# A helical minibinder against a Pseudomonas glyoxalase-family protein

The target, a Pseudomonas glyoxalase/fosfomycin resistance/dioxygenase domain-containing protein: MISHVFIGVNDFNRALVFYQGVMQILGLDLKFTDLERPWAGWKHPDTARPLFVVGKPFDGESATLGNGQMIALLAPNRQIVHNAHALALALDGTCEGVPGLRPEYHPNFYGAYFRDPEGNKLCVCCHDPE

The starting binder, 80 residues long: SEEEFLEMAAEAWERYGEEFGDISREEFLEAADEFREEPEDLAERFVRAFAKARENPTQFELLLEFIFRRILEEAERLRQ

The site centres on two helical stretches of the target. One presents Asn13, Arg14, Leu16, Val17, Gln20, Gly21, Gln24 and Ile25, and the other Asn83, Ala86, Leu87, Leu89, Ala90 and Leu91. Loops contribute Asp11, Leu35 and Asp92. The binder meets this surface with its third helix (Leu42, Arg45, Phe46, Lys52) and its fourth (Gln59, Leu62, Leu63, Phe66, Arg69).

All structures and binding outcomes here are computed, and none has been checked by experiment. Every substitution is in the binder, and each design is built on and compared with the incumbent, the best design so far.

## The target helix from Asn83 to Leu91 and its surroundings

Design 1 changes lysine 52 to arginine and glutamine 59 to leucine. Lys52 forms a salt bridge with target Asp92 and a hydrogen bond to the backbone of Leu89, while Gln59 rests on target Ala86 and Ala90. Predicted binding is greatly reduced. No reliable bound arrangement emerges, so the loss cannot be traced to either side chain.

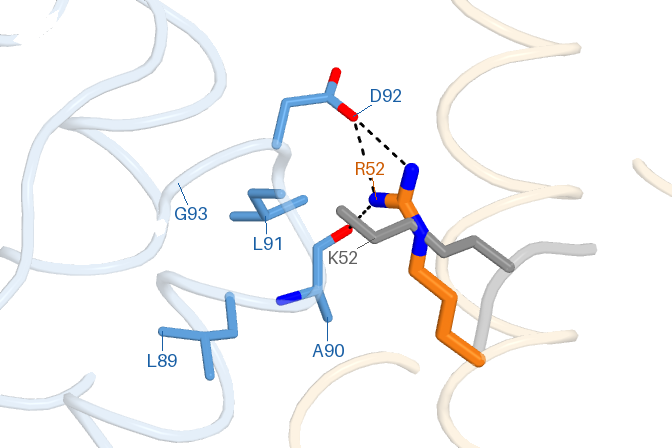
Lysine 52 to arginine near target Leu89, Ala90 and Asp92, with the old side chain gray, the new one orange and target residues blue. Only one of the repeated predictions is pictured each time, with dashes for its possible hydrogen bonds; the text goes by what most predictions agree on, which may be fewer bonds.

Design 2 takes glutamine 59 to methionine, leucine 62 to alanine and phenylalanine 66 to tyrosine. Gln59 covers target Ala86 and Ala90, Leu62 lies against Asn83 and Leu87, and Phe66 against Gln20, Gly21 and Leu91. The combination is predicted to be severely damaging, and the binder's placement becomes uncertain. Alanine may leave a gap over target Leu87, although the substitutions cannot be separated.

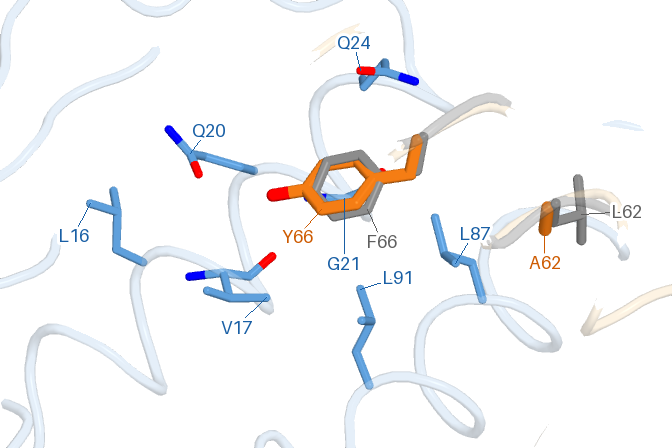
Phenylalanine 66 to tyrosine and leucine 62 to alanine, overlaid on the earlier pose, with target Gln20, Gly21, Leu87 and Leu91.

In design 3, lysine 52 to asparagine replaces the partner of target Asp92, and leucine 62 to threonine replaces the residue on target Asn83 and Leu87. The predicted effect is strongly negative, again without a dependable model of the complex. Both newcomers are short, polar and less suited to a helix, and they plausibly give up a charge pair and nonpolar cover together.

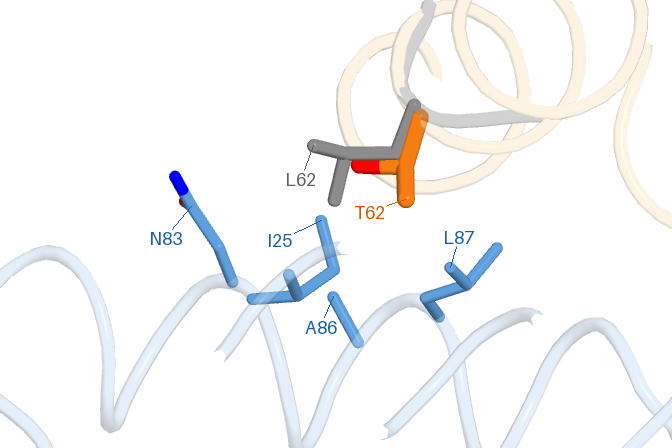
Leucine 62 to threonine, overlaid on the earlier pose, beside target Ile25, Asn83 and Leu87.

Design 4 combines arginine 45 to glutamate with leucine 62 to isoleucine. Arg45 lies against target Arg14 despite their like charges, and Leu62 touches target Asn83 and Leu87. Predicted binding is reduced. Glu45 still touches Arg14 but sits near target Asp11, apparently exchanging one repulsion for another. Ile62 keeps leucine's partners. Small contacts appear elsewhere, but Phe66 loses target Leu91, which may also contribute.

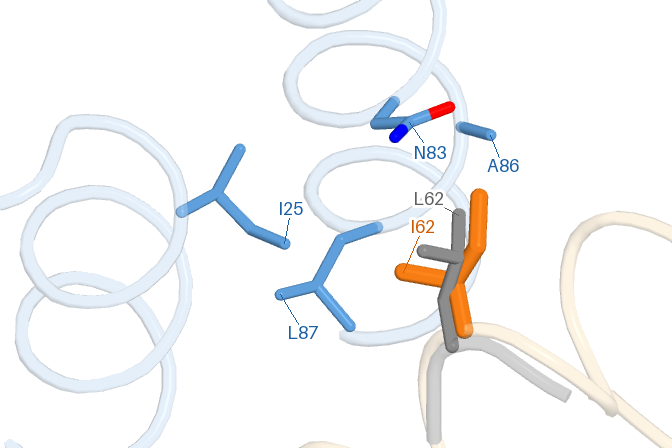
Leucine 62 to isoleucine among target Ile25, Asn83, Ala86 and Leu87.

Design 5 introduces leucine 42 to histidine, at a contact with target Val17, and leucine 62 to arginine, over target Asn83 and Leu87. The pair is predicted to be highly damaging, and no trustworthy binding mode remains. Placing polar or charged groups against nonpolar side chains costs hydration with little return, a possible explanation at either position.

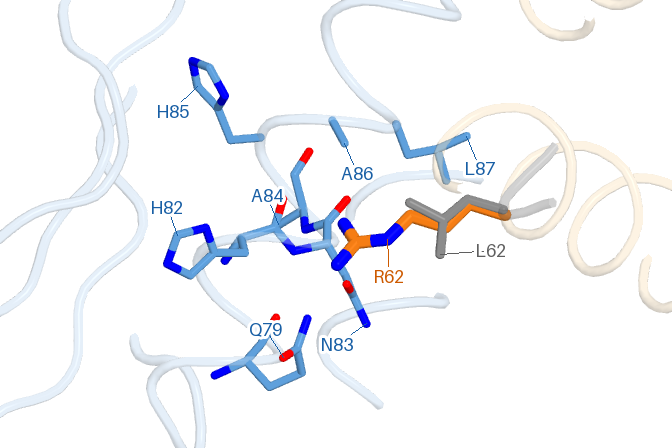
Leucine 62 to arginine, overlaid on the earlier pose, near target Asn83, Ala86 and Leu87.

## The surface around Gly21 and the flank at Ala90

Design 6 changes phenylalanine 66 to tyrosine and glutamate 73 to serine. Phe66 lies on target Gln20, Gly21 and Leu91, whereas Glu73 has no lasting contact. Predicted binding is improved, and this design becomes the incumbent. Tyr66 keeps the ring's contacts, adds target Val17 and hydrogen bonds to the backbone of Val17 and Gly21. Glycine has no side chain, so it lets a ring bring its hydroxyl close to the main chain. Ser73 stays off the target, making tyrosine the likelier cause, though it is not tested alone.

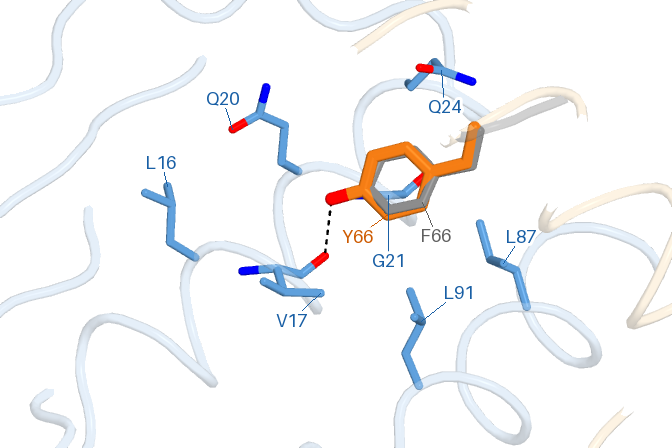
Phenylalanine 66 to tyrosine with target Val17, Gln20, Gly21 and Leu91.

Design 7 makes three substitutions: glutamate 40 to lysine, alanine 49 to aspartate and arginine 70 to asparagine. Glu40, in a loop, touches target Asn13, Ala49 grazes Ala90 and Leu91, and Arg70 leans on Gln20. The predicted effect is strongly negative, with no well-defined complex. One suspect is Asp49, which would bring a negative charge to a nonpolar patch beside target Asp92.

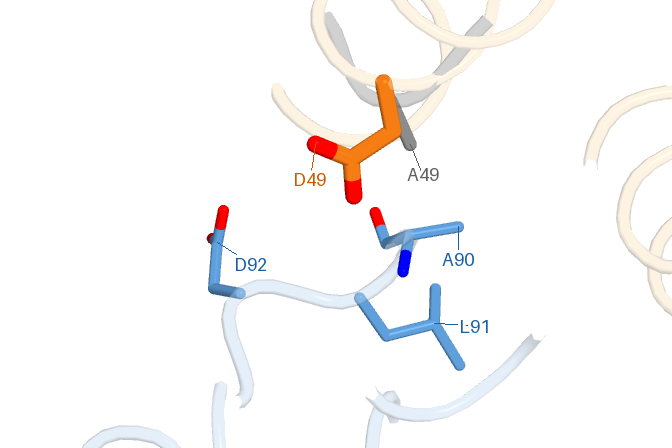
Alanine 49 to aspartate, overlaid on the earlier pose, near target Ala90, Leu91 and Asp92.

Design 8 repeats lysine 52 to arginine and glutamine 59 to leucine, now in the Tyr66 background. Lys52 pairs with target Asp92, and Gln59 sits on Ala86 and Ala90. Predicted binding is reduced. Arg52 keeps the salt bridge and both touches target Ala90 and hydrogen bonds to its backbone. Leu59 adds target Leu87, while Leu62 loses that residue and meets Ile25 instead. Leu59 may be displacing its neighbour, so that added contacts do not amount to a better fit.

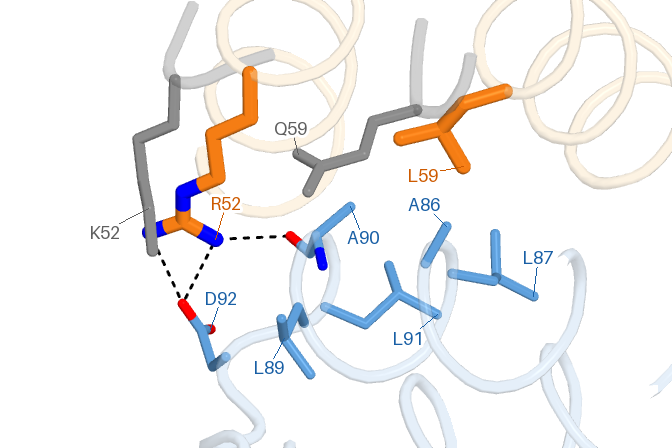
Glutamine 59 to leucine and lysine 52 to arginine with target Ala86, Leu87, Ala90 and Asp92.

Design 9 takes tyrosine 66 to serine and arginine 69 to serine. Tyr66 spans both target helices and bonds to the backbone of Val17 and Gly21, and Arg69 rests on target Gln24. These substitutions are predicted to be severely damaging, leaving the binding mode unresolved. Serine has a hydroxyl, but probably neither the reach nor the surface to stand in for tyrosine.

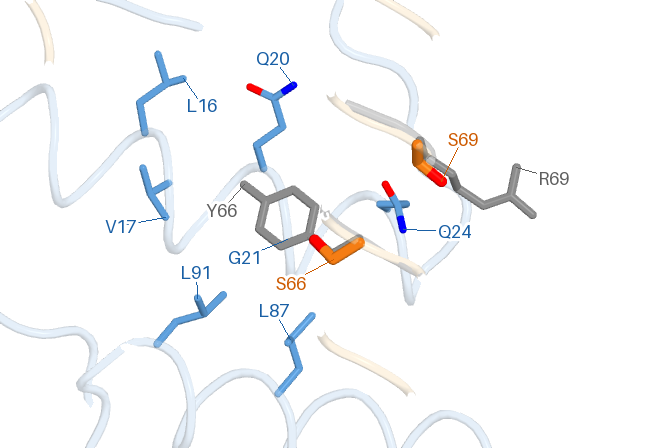
Tyrosine 66 to serine and arginine 69 to serine, overlaid on the earlier pose, with target Val17, Gly21 and Gln24.

## The target face from Asp11 to Gln24

Design 10 combines arginine 45 to methionine, phenylalanine 46 to arginine and arginine 70 to asparagine. In the incumbent, Arg45 forms a salt bridge with target Asp11 and touches Arg14, Phe46 brushes Val17, and Arg70 meets Gln20. Predicted binding is greatly reduced. Met45 lies across target Asn13, Arg14 and Val17, Arg46 touches Val17 and hydrogen bonds to Gln20, and Asn70 bonds to Gln24. However, Tyr66 loses target Leu91 and its bond to Gly21. The peripheral gains seem to come at the centre's expense, perhaps because Arg46 brings a charge beside Val17.

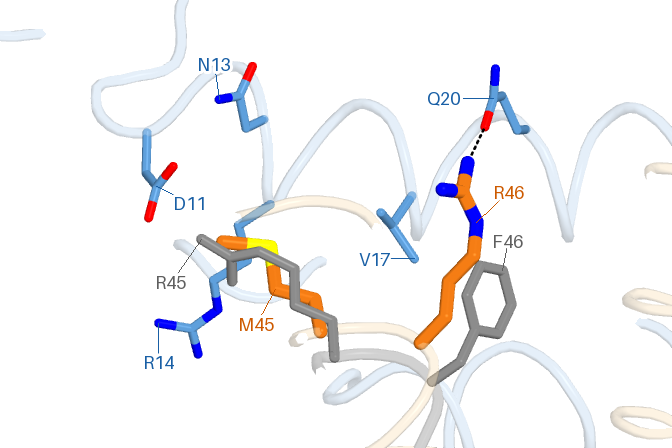
Arginine 45 to methionine and phenylalanine 46 to arginine with target Asp11, Arg14, Val17 and Gln20.

Design 11 changes phenylalanine 46 to tryptophan, at a slight contact with target Val17, and arginine 70 to glutamine, beside target Gln20. The predicted effect is negative. The larger ring still only grazes Val17, Gln70 lightly touches target Gln20 and Gln24, and Pro39 picks up target Asn13. These small shifts do not clearly explain the result.

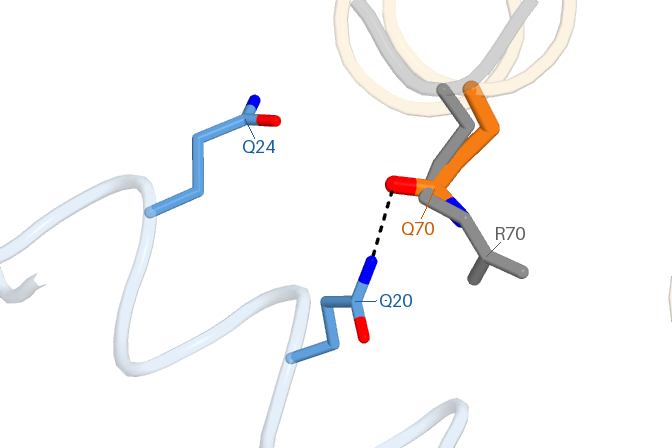
Arginine 70 to glutamine beside target Gln20 and Gln24.

## The rims near Ala90 and Asn13

Design 12 has one substitution, alanine 53 to valine, at a third-helix position with no persistent target contact. It is predicted to be damaging. Val53 reaches target Ala90 and Gln59 gains a hydrogen bond to the backbone of target Ala86, but Leu62 loses target Leu87. A branched side chain may fit poorly here, and valine also favours a helix less than alanine does.

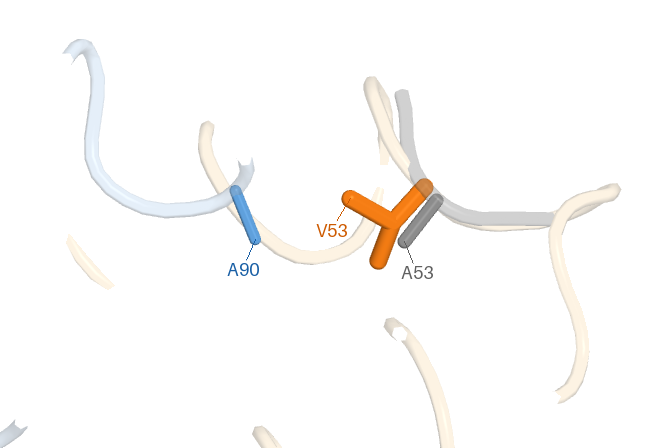
Alanine 53 to valine next to target Ala90.

Design 13 brings glutamate 40 to leucine, leucine 42 to phenylalanine and leucine 62 to isoleucine. Glu40 touches target Asn13, Leu42 skims Val17, and Leu62 covers Asn83 and Leu87. Predicted binding is sharply reduced. Leu40 reaches target Asn13, Leu16 and Leu35, Phe42 meets Leu16 and Val17, and Ile62 retains leucine's partners. The contacts offer no explanation, but they show that more nonpolar contact is not sufficient.

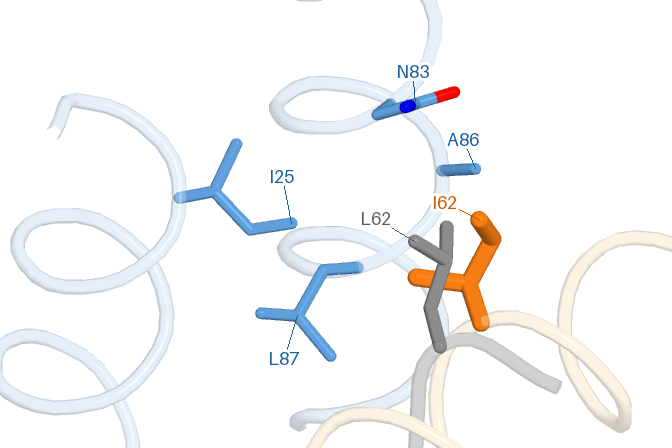
Leucine 62 to isoleucine with target Ile25, Asn83, Ala86 and Leu87.

Design 14 pairs lysine 52 to arginine with alanine 53 to valine. Lys52 bridges to target Asp92, and Ala53 stands clear of the target. The predicted effect is strongly negative. Arg52 keeps the bridge and bonds to the backbone of target Ala90, while Val53 presses on that same residue. Valine is already unfavourable alone, and two enlarged neighbours may crowd this spot.

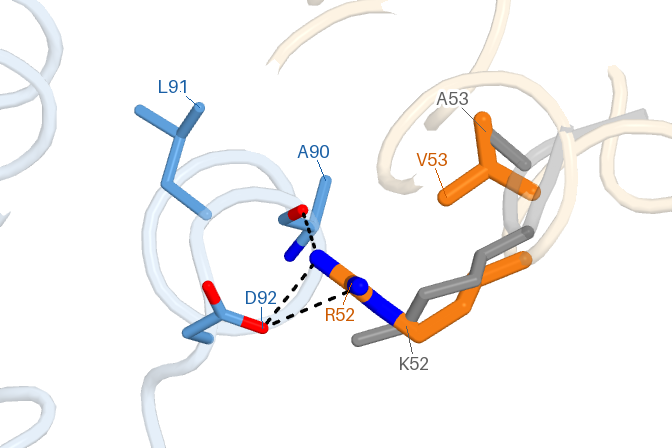
Lysine 52 to arginine and alanine 53 to valine near target Ala90, Leu91 and Asp92.

Design 15 combines lysine 52 to arginine, arginine 70 to glutamine and leucine 72 to glutamine. Lys52 pairs with target Asp92, Arg70 touches target Gln20, and Leu72 makes no regular contact. The set is predicted to be advantageous, and all three pass into the new incumbent. Arg52 adds a hydrogen bond to the backbone of target Ala90 to its salt bridge, as its broad guanidinium group allows. Gln70 stays on Gln20 and hydrogen bonds to target Gln24, while Gln72 remains off the interface. Credit cannot be divided, but the earlier losses with Arg52 or Gln70 evidently depend on the accompanying residues.

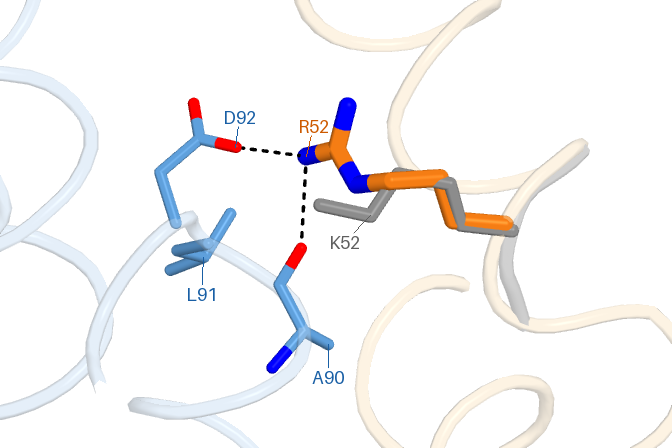
Lysine 52 to arginine with target Ala90, Leu91 and Asp92.

## The patch around Leu87 and the edge at Arg14

Design 16 changes only tyrosine 66 to alanine. Tyr66 now touches target Gln20, Gly21, Leu87 and Leu91 and retains its backbone hydrogen bonds. Predicted binding is greatly reduced, and the binder can no longer be placed with confidence. Since alanine suits a helix well, the loss most likely reflects the missing ring and hydroxyl, marking this position as an anchor.

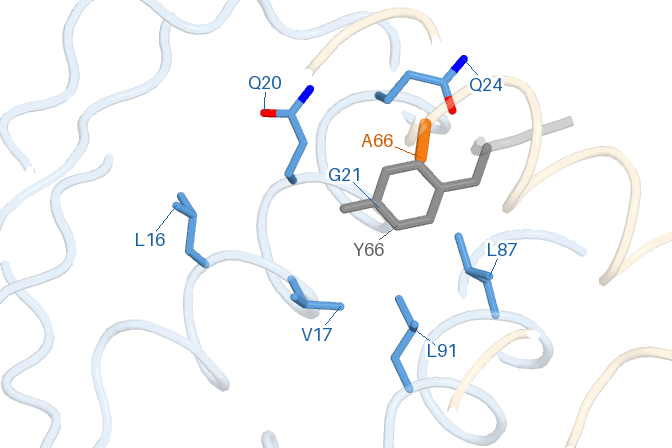
Tyrosine 66 to alanine, with target Val17, Gly21, Leu87 and Leu91.

Design 17 takes leucine 42 to isoleucine and leucine 62 to phenylalanine. Leu42 lightly touches target Val17, and Leu62 sits on Asn83, Ala86 and Leu87. The pair is predicted to be highly damaging. The binder adopts another orientation, with Phe62 on target Ile25, Asn83 and Leu87, and Ile42 just reaching Ala90 and Leu91. The ring may be too large for the space leucine occupies.

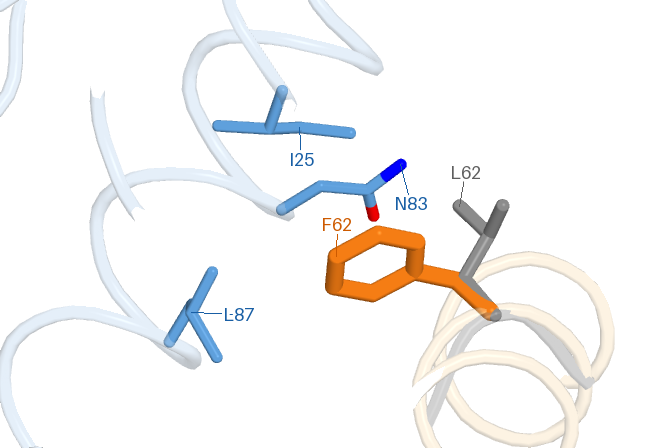
Leucine 62 to phenylalanine, with the old binder overlaid on the new pose, near target Ile25, Asn83 and Leu87.

Design 18 changes only arginine 45 to isoleucine. Arg45 forms a salt bridge with target Asp11 and touches Asn13 and Arg14. The predicted effect is positive, making this the incumbent. Ile45 lies on target Asn13, Arg14 and Val17, and Asp41 gains Asn13 while approaching the like-charged Asp11. Nonpolar packing appears to be worth more than the lost salt bridge. Between target Asp11 and Arg14, either charge has a repelling neighbour, which a neutral side chain avoids.

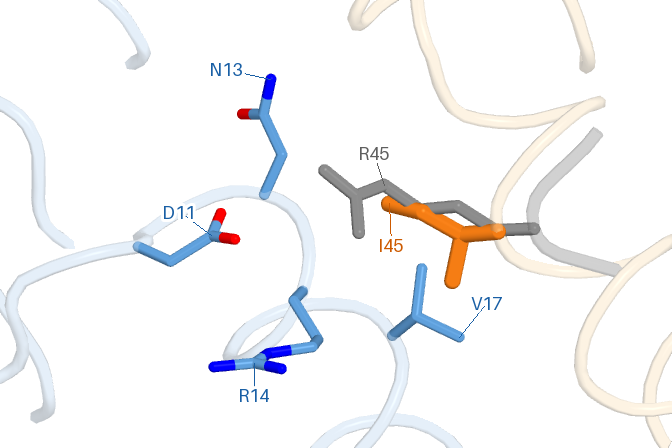
Arginine 45 to isoleucine with target Asp11, Asn13, Arg14 and Val17.

Design 19 combines aspartate 33 to alanine, arginine 48 to glutamate and leucine 62 to valine. Asp33 and Arg48 have no stable target contacts, while Leu62 covers target Asn83, Ala86 and Leu87. Predicted binding is greatly reduced. Glu48 forms a salt bridge with target Arg14 and Val62 keeps leucine's partners, but Arg52 comes near Arg14, Leu63 loses target Leu91 and Gln70 loses its bond to Gln24. The shorter valine or the new charge pair may shift the binder out of its close fit.

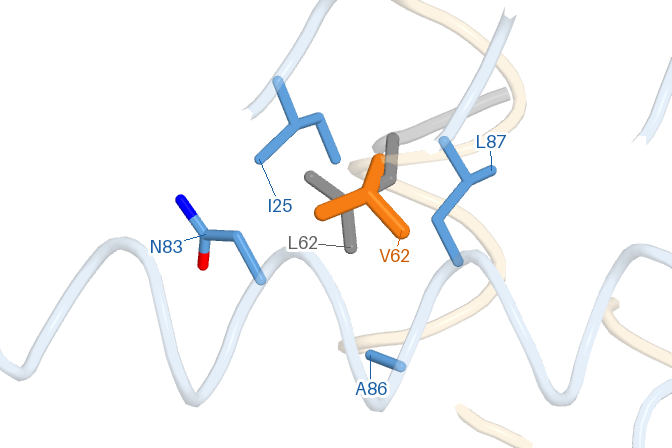
Leucine 62 to valine among target Ile25, Asn83, Ala86 and Leu87.

## The assembled interface

The best design overall is design 18: SEEEFLEMAAEAWERYGEEFGDISREEFLEAADEFREEPEDLAEIFVRAFARARENPTQFELLLEYIFRQIQSEAERLRQ

It carries Ile45, Arg52, Tyr66, Gln70, Gln72 and Ser73. Its interface is modelled with confidence, and its predicted binding is greatly improved over the start.

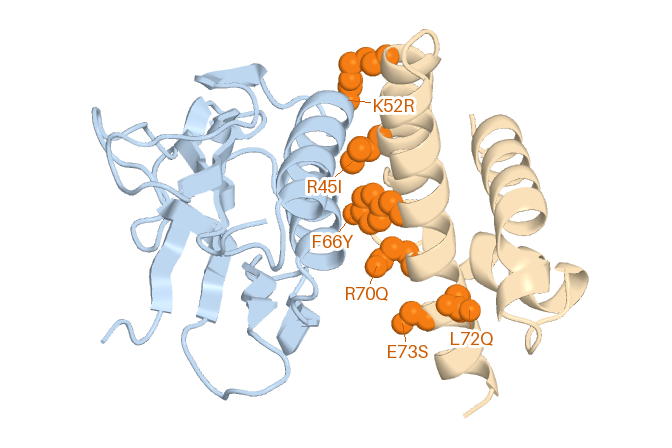
The whole final complex, with the target pale blue, the binder pale orange and side chains that differ from the start as orange spheres.

## What the target wants

The predictions favour a tyrosine at binder position 66, lying over target Gly21, reaching Leu87 and Leu91 and hydrogen bonding to the backbone. Beside it, Leu62 and Leu63 cover the patch around target Leu87, with Gln59 over Ala86 and Ala90. Every design that replaces Leu62 or Gln59 fares worse, though always with other substitutions present.

At the edges, the predictions favour neutral, nonpolar isoleucine at 45, with Phe46 retained against target Val17. Arg52 at target Ala90 and Asp92, and Gln70 at target Gln20 and Gln24, supply polar contacts, but are supported only as a group with Gln72.

The modelled outcomes argue against small residues at 66 and valine at 53 and, less directly, against charges on the nonpolar patches. New peripheral contacts are not expected to help when they loosen the hold of positions 62, 63 and 66 on target Leu87 and Leu91.